The binder covers a mostly helical face of an ImmA/IrrE family metallo-endopeptidase from Tomitella fengzijianii, where arginines and glutamates lie among leucines, alanines and tyrosines. The binder is an antibody Fv. All structures and binding effects described here are predicted by computer, and none has been measured.

Target sequence: MRVRIEVVDPGPGRLGSYSHRRRTIRLRPGMNRRQARSVLAHELAHAHRGDEPTGSGWMDLRAEREADRLAAEYLIEADEVRIAEVAYGPNWPAIAYELEVSDHLLAVWRAERRRKVTCG

Starting Fv: VH: QVQLVQSGAEVKKPGASVKVSCKASGYTFTRSDIVWVRQAPGQGLEWMGDLLPFINMAFYSENFKGRVTMTRDTSTSTVYMELSSLRSEDTAVYYCARRRGGRSPITHWGQGTLVTVSS VL: DIQMTQSPSSLSASVGDRVTITCQASQDIYNRLSWYQQKPGKAPKLLIYYAKLLQDGVPSRFSGSGSGQDYTLTISSLQPEDFATYYCLQTNDDPNTFGQGTKLEIK

Computed backbone of the complex, before any changes:
């Protein structure tokens, strides 16, 4: 599947957006590297899932959570987190900054890892 | 193993442009950034900018903004750096290099490309 | 921009010596500092990252230390292959900046 990426205003209060009808991701201009990587991964997750807004609050919220989970899985590797923890200790903002991902996506990744350990 | 293989040496006249290629292998091309660093004869290392192949965006040093353009071709895992309006002081070895992101160490370097600008 | 000042700019030493090279950043860089070795005609090679972690394949005689603004590269027992130019690099902020280099020569 081919997806077009445009650096244009994605809409009010948004850093990025995805339209499945247009197969287009929009990224807000002027983002730093950390934001750009995290936002693009999230929108690519929507593209992979074929998401469109449904008008249902709970369905759209669920789609957002799944997009975050996939983006975090794509961007963050356990070995990279471990090495950053050796360097900075359990300073999660410093680790997210080092890995060039958003604080939010690192938190999502950490939550998913705790769920896997608990369930397994 | 990770490898970055650069195009060959070039001789250019002032005012011309040069385009240096950097072919990456041995890792997932889109998961790492490509850094361009130059070294004038007898001088230290100077950061020129990064290309983020994942998002196809570049972040340039202000010293080169307006003269440097970085692009990529994901189908060949290749990054290009083009420097325009060449001057004699642009004579240098140009390196491409790999790093995870802008806060990360540079882990792998290309062999370098000598660009000579002379009248 | 963060300035990186290396000391000394050049150093003469004998095989077996302990040598130290320092880098001072103009502001705190939170251990986002790497050390590189460069031999004539060659690309730089990573030695130390995150101020103190040894890159795979680098001999244990190389070590890094420091924090905040002040960082040190130490070679505990100098070998013939260690004569090179050494650079630090800060990656805390854009633009990333190198120190000016320290040329290590045989005495």
């Amino acid at each position: 599947m081919r997806v077009r990426i445009e650096v244009v205003d994605p809409g009010p209060g948004r850093l990025g957006s995805y339209s499945h009808r247009r197969r287009t991701i929009r990224l807000r201009p002027g983002m730093n590297r950390r934001q750009a990587r995290s936002v693009l991964a999230h929108e690519l997750a929507h593209a992979h899932r074929g998401d469109e807004p449904t008008g249902s609050g709970w369905m759209d919220l669920r789609a957002e959570r799944e997009a975050d989970r996939l983006a975090a899985e794509y961007l963050i590797e356990a070995d990279e987190v471990r090495i950053a923890e050796v360097a900075y200790g359990p300073n999660w903002p410093a680790i997210a900054y080092e890995l060039e991902v958003s604080d939010h996506l690192l938190a999502v990744w950490r939550a998913e890892r705790r769920r896997k350990v608990t369930c397994g | 193993q990770v490898q970055l293989v650069q195009s060959g040496a070039e001789v250019k006249k002032p005012g011309a442009s040069v385009k240096v290629s950097c072919k990456a292998s041995g890792y997932t091309f889109t998961r790492s950034d490509i850094v361009w660093v130059r070294q004038a004869p007898g001088q230290g290392l100077e950061w020129m900018g990064d290309l983020l192949p994942f998002i196809n965006m570049a972040f340039y040093s202000e010293n080169f903004k307006g003269r440097v353009t970085m692009t990529r071709d994901t189908s060949t895992s290749t990054v290009y750096m083009e420097l325009s309006s060449l001057r004699s002081e642009d004579t240098a070895v140009y390196y491409c290099a790999r790093r995870r992101g802008g806060r990360s160490p540079i882990t792998h370097w290309g062999q370098g490309t000598l660009v000579t600008v002379s009248s | 921009d963060i300035q990186m000042t290396q000391s000394p700019s050049s150093l003469s030493a004998s095989v077996g010596d302990r040598v130290t090279i320092t880098c001072q950043a103009s502001q705190d860089i939170y251990n986002r500092l790497s050390w590189y070795q460069q031999k004539p005609g060659k690309a730089p090679k990573l030695l130390i990252y995150y101020a103190k972690l040894l890159q795979d394949g680098v001999p244990s005689r190389f070590s890094g230390s420091g924090s905040g603004q002040d960082y040190t590269l130490t070679i505990s027992s100098l070998q013939p292959e260690d004569f090179a130019t050494y650079y630090c690099l800060q990656t805390n902020d854009d633009p990333n900046t190198f120190g000016q280099g320290t040329k290590l020569e045989i005495k």

Numbering runs sequentially along each chain, without an antibody numbering scheme. Binder residues are marked VH or VL, and unmarked residues are the target's. Each variant is compared with its parent, the best design up to that point.

What does VL Arg32Tyr do? This CDR-L1 arginine lies against target Tyr88 and Tyr97, hydrogen-bonds to the Ala94 backbone and forms a salt bridge with Glu98. The variant ranks far lower and has no reliable modelled pose. The likely cost is the charge, since tyrosine cannot pair with Glu98 as arginine does.

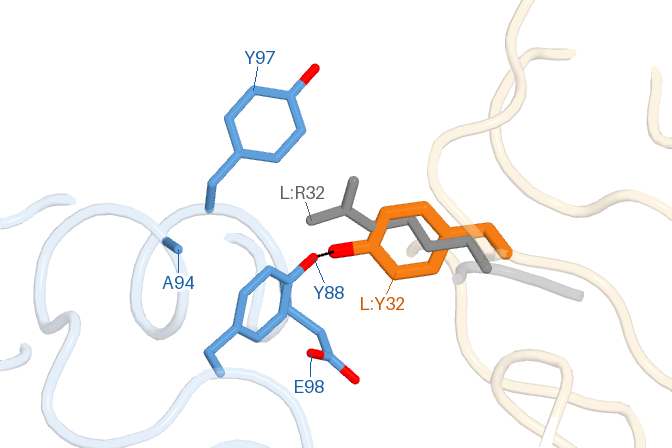
VL Arg32Tyr near target Tyr88, Ala94, Tyr97 and Glu98, with the old side chain gray, the new one orange and the target blue. In every panel, a dashed line is a polar contact in that particular model; the text goes by what most predictions agree on, which may be fewer bonds.

How do VH Arg103His and VL Asp94Trp fare together? VH Arg103, in CDR-H3, hydrogen-bonds to target Tyr97, touches Glu98 and pairs with Glu100, while VL Asp94, in CDR-L3, pairs with Arg33. Predicted affinity decreases sharply, and the complex cannot be modelled with confidence. Each change removes a charged partner, so either could be responsible.

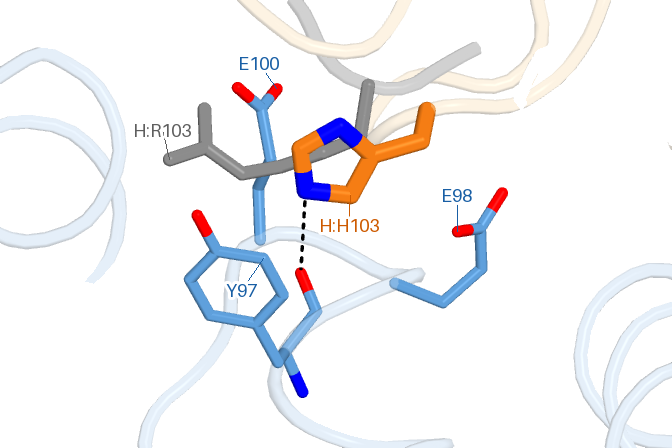
VH Arg103His near target Tyr97, Glu98 and Glu100.

What happens with VH Ile55Met? The isoleucine, in CDR-H2, rests on target Ala36 and Leu40. The variant comes out behind in the prediction, with an uncertain pose. Methionine is also hydrophobic, but its flexible, unbranched chain may fit this helix surface less snugly.

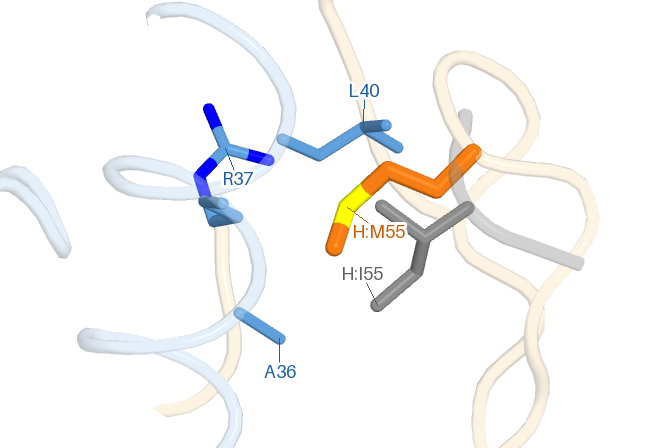
VH Ile55Met near target Ala36, Arg37 and Leu40.

What is the effect of VL Pro95Val? This CDR-L3 proline has no steady contact with the target. The change is predicted to strengthen binding and is carried forward. Valine makes no steady contact either, but VH Phe54 now reaches target Arg37, and VL Asp94 trades its salt bridge with Arg33 for simple contact while nearing the like-charged Glu100. These contacts do not clearly explain the gain, which may come from altered loop shape.

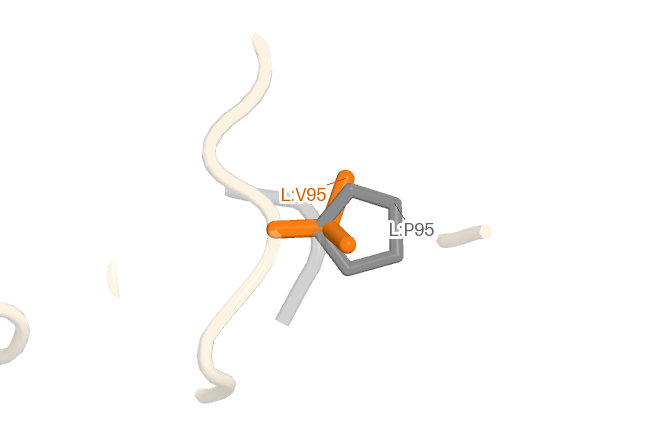
VL Pro95Val, with no target residue close enough to be drawn.

And VL Tyr50Phe? The CDR-L2 tyrosine sits against target Ile83, Ala87 and Glu98, and hydrogen-bonds to that glutamate. The change is predicted to be strongly deleterious, and no dependable pose emerges. Only the hydroxyl is removed, which suggests that its bond to Glu98 matters greatly.

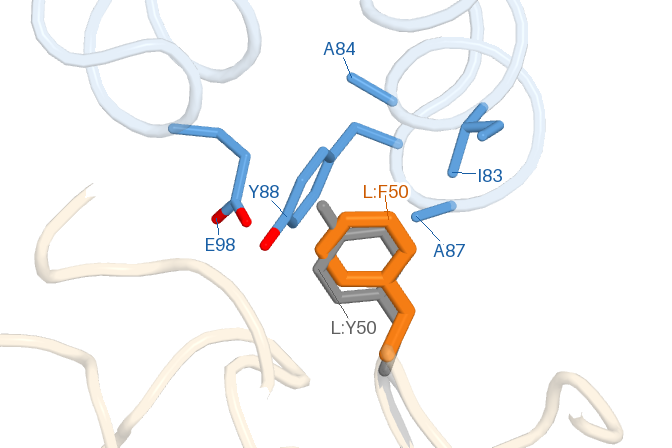
VL Tyr50Phe near target Ile83, Ala84, Ala87, Tyr88 and Glu98.

What comes of pairing VH Phe59Tyr with VH Arg100Lys? VH Phe59, in CDR-H2, leans on target Arg33. VH Arg100, in CDR-H3, pairs with Glu80 and hydrogen-bonds to the Leu75 backbone, close to the like-charged Arg37. The pair is predicted to be roughly neutral, so the parent stays. Tyrosine keeps the Arg33 contact, while lysine only touches Glu80. Losing the polar bonds may be offset by less repulsion from Arg37.

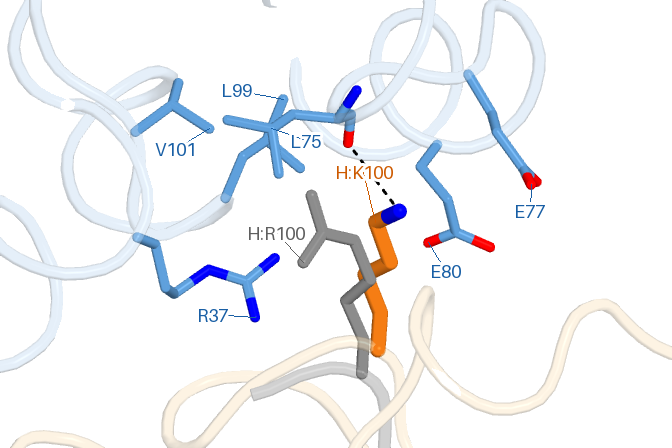
VH Arg100Lys near target Arg37, Leu75, Glu77, Glu80, Leu99 and Val101.

How does a variant with VH Arg103Lys, VL Tyr49Val and VL Asp94Trp compare? VH Arg103 engages target Tyr97, Glu98 and Glu100, the framework residue VL Tyr49 touches Ile83, and VL Asp94 lies against Arg33. The variant ranks much lower and cannot be placed reliably. Keeping a positive charge at VH 103 is not enough in this combination, though the bulky tryptophan or the smaller valine could equally be at fault.

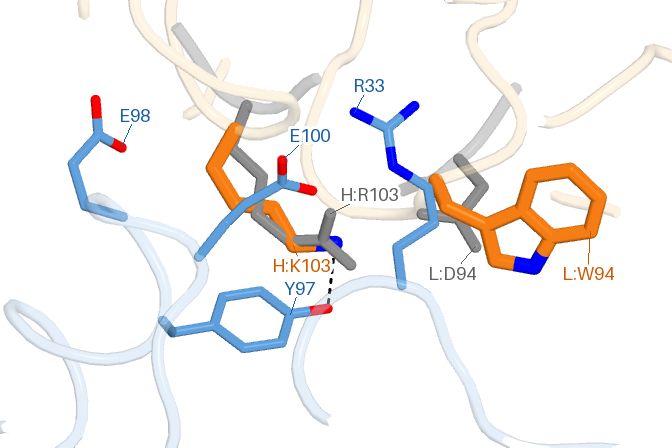
VH Arg103Lys and VL Asp94Trp near target Arg33, Tyr97, Glu98 and Glu100.

What follows from VH Gly102Ser? This CDR-H3 glycine hydrogen-bonds through its backbone to target Glu100. The change is predicted to weaken binding greatly and leaves the pose in doubt. The loop may need a backbone shape that glycine adopts easily, or may lack room for a side chain.

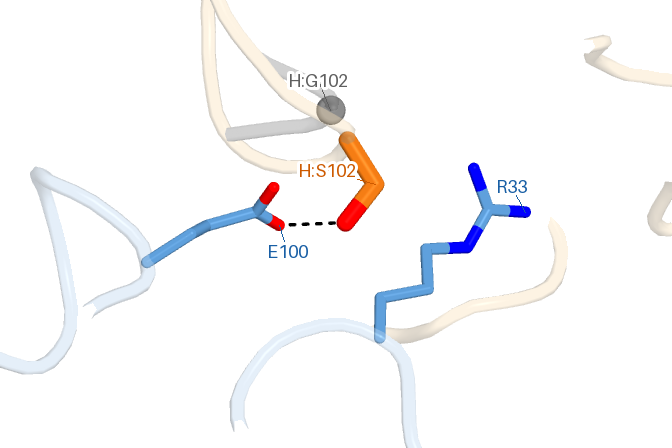
VH Gly102Ser near target Arg33 and Glu100.

Where does VH Arg31Tyr land? The CDR-H1 arginine forms a salt bridge with target Glu77 and hydrogen-bonds to the Tyr74 backbone. The variant comes out far behind in the prediction, without a trustworthy pose. A neutral ring is probably a poor substitute for a flexible positive side chain beside Glu77.

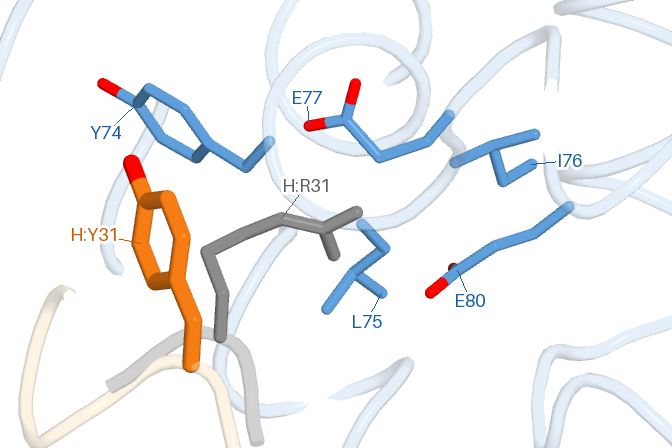
VH Arg31Tyr near target Tyr74, Leu75, Ile76, Glu77 and Glu80.

What about VH Leu52Asn? This CDR-H2 leucine rests against target Arg33. Predicted affinity increases, and the variant becomes the parent. Asparagine only grazes Arg33 and Arg37, but VH Ile55 now contacts both and VH Met57 reaches Arg33, while VH Asp33 loses its salt bridge with Arg37. The gain may come from the neighbouring residues settling closer to the helix.

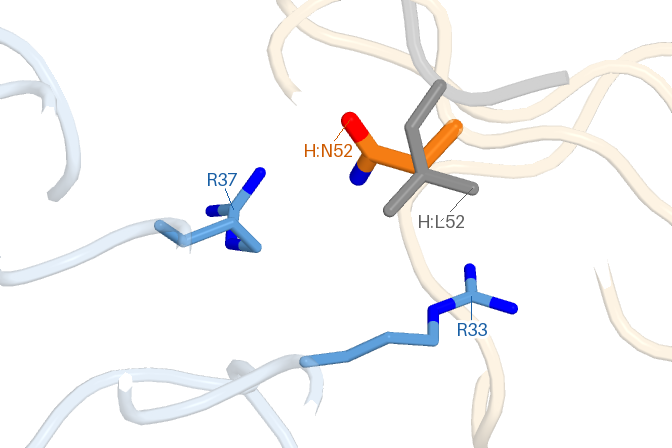
VH Leu52Asn near target Arg33 and Arg37.

What do VH Ser104Asp and VL Asn92Phe do together? The CDR-H3 serine just brushes target Glu98, and the CDR-L3 asparagine hydrogen-bonds through its backbone to Tyr97. The pair is predicted to be highly deleterious, and the model finds no convincing arrangement. Aspartate could be repelled by Glu80 and Glu98, or phenylalanine could crowd its site, but the effects cannot be separated.

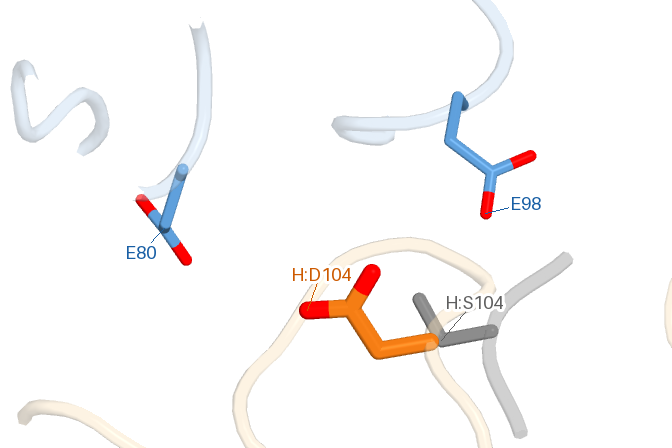
VH Ser104Asp near target Glu80 and Glu98.

How do VH Arg31Lys and VH Phe54Ser perform as a pair? VH Arg31 binds target Glu77 and the Tyr74 backbone, while VH Phe54, in CDR-H2, lies across Arg37, Leu40, Ala41, Leu44 and Tyr74. The variant ranks higher, and both changes carry forward. Lysine keeps the Glu77 salt bridge and bonds to the Glu73 backbone, and serine bonds to the Tyr74 backbone. VH Ile55 moves onto Ala41 and Leu44, and VH Asp33 pairs with Arg37 again. Isoleucine probably compensates by covering the surface the ring vacates, though neither change can be credited alone.

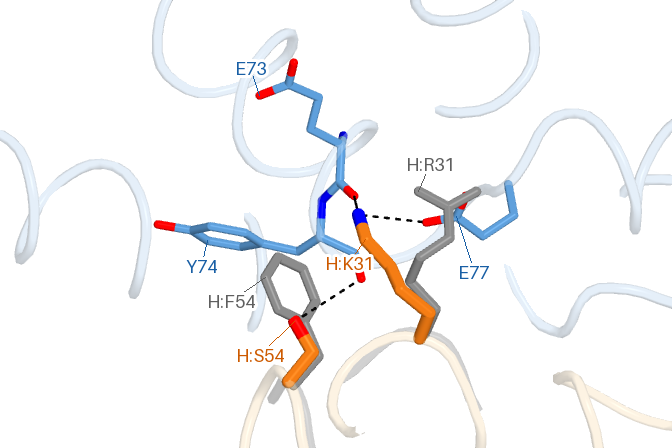
VH Phe54Ser and VH Arg31Lys near target Glu73, Tyr74 and Glu77, with the old binder laid onto the new pose.

What results from combining VH Ile55Val, VH Ser104Ala and VL Asn92Tyr? In this parent VH Ile55 spans target Arg37, Leu40, Ala41, Leu44, Tyr74 and Leu75. VH Ser104 hydrogen-bonds to Glu80, and the VL Asn92 backbone to Tyr97. Predicted affinity decreases steeply. Valine reaches only Leu40, Ala41 and Leu44, alanine loses the Glu80 bond, and tyrosine keeps the backbone bond while adding contact with Tyr97. Thinner hydrophobic cover and the lost hydrogen bond are both plausible causes.

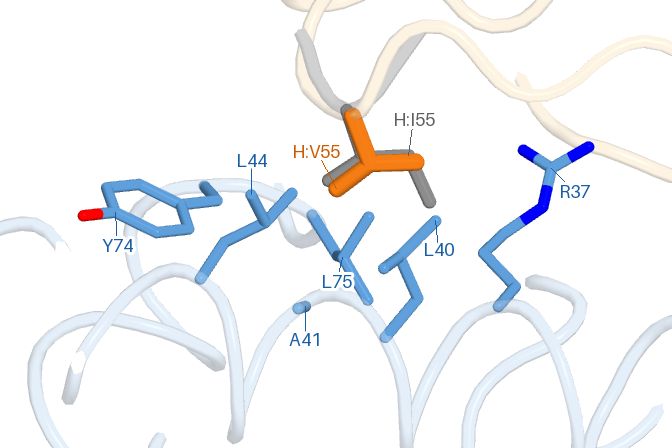
VH Ile55Val near target Arg37, Leu40, Ala41, Leu44, Tyr74 and Leu75.

What does VH Asn52Ile do? The asparagine makes only glancing contact with target Arg37 and Leu75. The change is predicted to weaken binding. Isoleucine settles against Arg37, but VH Ser54 loses its bond to Tyr74, VH Ile55 leaves Leu75 and VH Met57 leaves Arg37. In this version of the loop, the added bulk seems to displace its neighbours.

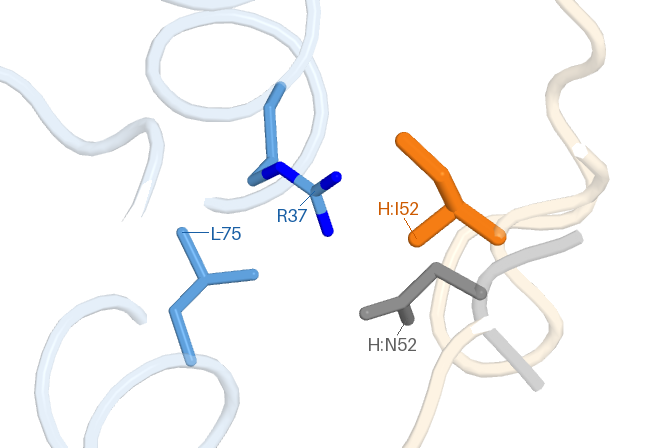
VH Asn52Ile near target Arg37 and Leu75.

And VH Asn52Ile together with VH Ser54Phe and VH Ile55Leu? In the parent, the asparagine grazes target Arg37 and Leu75, the serine bonds to the Tyr74 backbone, and the isoleucine covers the patch around Leu40 and Leu44. This variant comes out ahead in the prediction and becomes the parent. VH Ile52 contacts Arg33 and Arg37, VH Phe54 reoccupies the patch, and VH Leu55 lies on Ala36, Arg37 and Leu40. VH Thr30 and VH Lys31 gain hydrogen bonds to Tyr74, while VH Met57 loses contacts. Since VH Asn52Ile ranks lower alone, its value apparently depends on its neighbours.

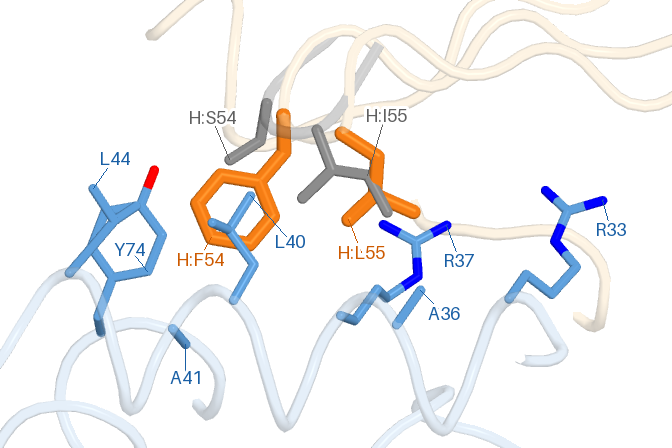
VH Ile55Leu and VH Ser54Phe near target Arg33, Ala36, Arg37, Leu40, Ala41, Leu44 and Tyr74, with the old binder laid onto the new pose.

How does VL Tyr49Trp fare? This framework tyrosine now only skims target Ile83. The variant ranks far lower. Tryptophan makes fuller contact with Ile83, but VL Arg32 loses Tyr88 and its bond to Ala94, and VH Arg100 loses its bond to the Leu99 backbone. The larger ring may disturb interactions worth more than those it adds.

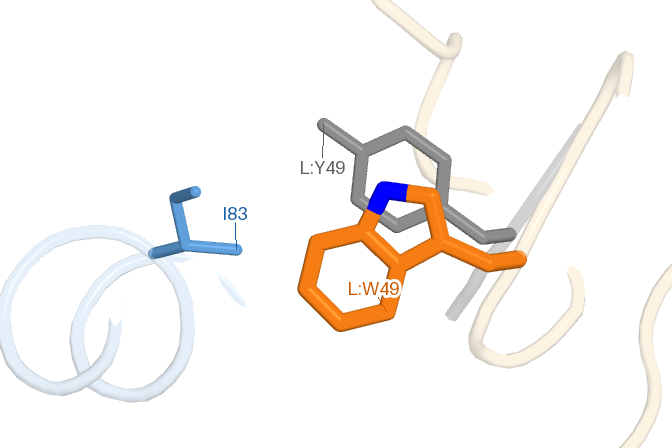
VL Tyr49Trp near target Ile83.

What happens when VL Arg32Tyr is joined by VL Tyr49Phe? The arginine engages target Tyr88, Ala94, Tyr97 and Glu98, and the tyrosine lightly touches Ile83. The pair is predicted to weaken binding severely. The pose shifts, with VL Tyr32 touching and hydrogen-bonding to Tyr88 alone, and VL Phe49 taking the Ile83 contact as VL Tyr50 loses it. VH Ile52 and VH Leu55 leave Arg37. Losing the Glu98 salt bridge is a likely cause, since VL Arg32Tyr also ranks far lower alone.

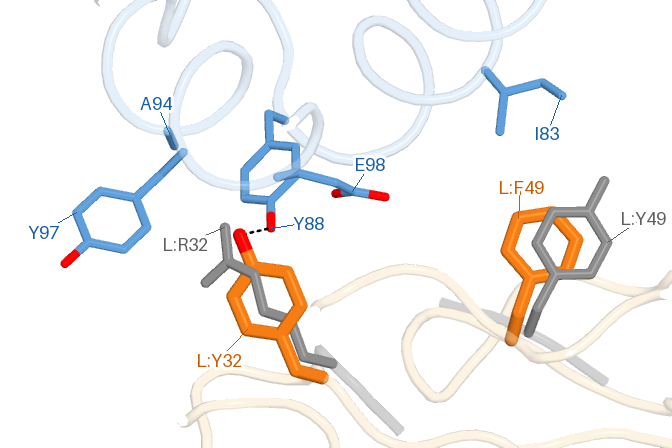
VL Arg32Tyr and VL Tyr49Phe near target Ile83, Tyr88, Ala94, Tyr97 and Glu98.

The best design overall is the variant that combines VH Ile52, Phe54 and Leu55. It differs from the start by VH Arg31Lys, VH Leu52Ile, VH Ile55Leu and VL Pro95Val, ranks far higher, and has a confidently predicted interface.

Final Fv: VH: QVQLVQSGAEVKKPGASVKVSCKASGYTFTKSDIVWVRQAPGQGLEWMGDLIPFLNMAFYSENFKGRVTMTRDTSTSTVYMELSSLRSEDTAVYYCARRRGGRSPITHWGQGTLVTVSS VL: DIQMTQSPSSLSASVGDRVTITCQASQDIYNRLSWYQQKPGKAPKLLIYYAKLLQDGVPSRFSGSGSGQDYTLTISSLQPEDFATYYCLQTNDDVNTFGQGTKLEIK

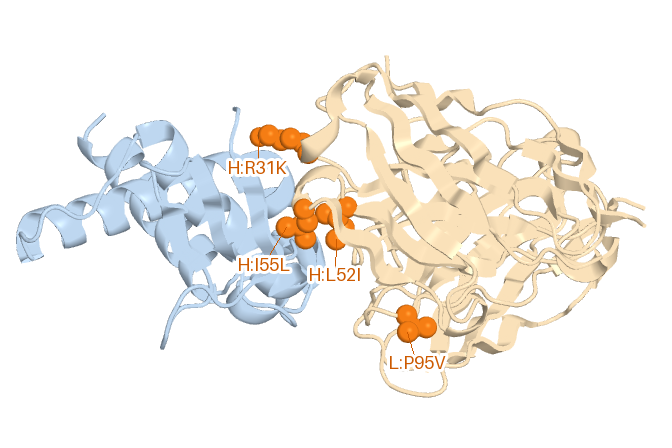
The final complex, with the target pale blue, the binder pale orange and the side chains that differ from the start as orange spheres.

What does this target want from a binder? The predictions favor positive side chains facing its glutamates: VL Arg32 at Glu98, lysine or arginine at VH 31 for Glu77, and the same at VH 100 for Glu80. VH Arg103 at Glu100 also looks worth keeping, although it is never changed alone. Target Arg33 and Arg37 are met by VH Asp33, and Arg33 also by VH Asp50.

The patch around target Leu40, Ala41, Leu44 and Tyr74 favors hydrophobic cover from CDR-H2, with VH 52, 54 and 55 chosen as a set. Isoleucine, phenylalanine and leucine rank highest among the sets tried. The predictions also favor the hydroxyl of VL Tyr50, glycine at VH 102 and valine at VL 95. They argue against swapping VH 31 or VL 32 for tyrosine, placing methionine at VH 55, or enlarging VL 49 to tryptophan.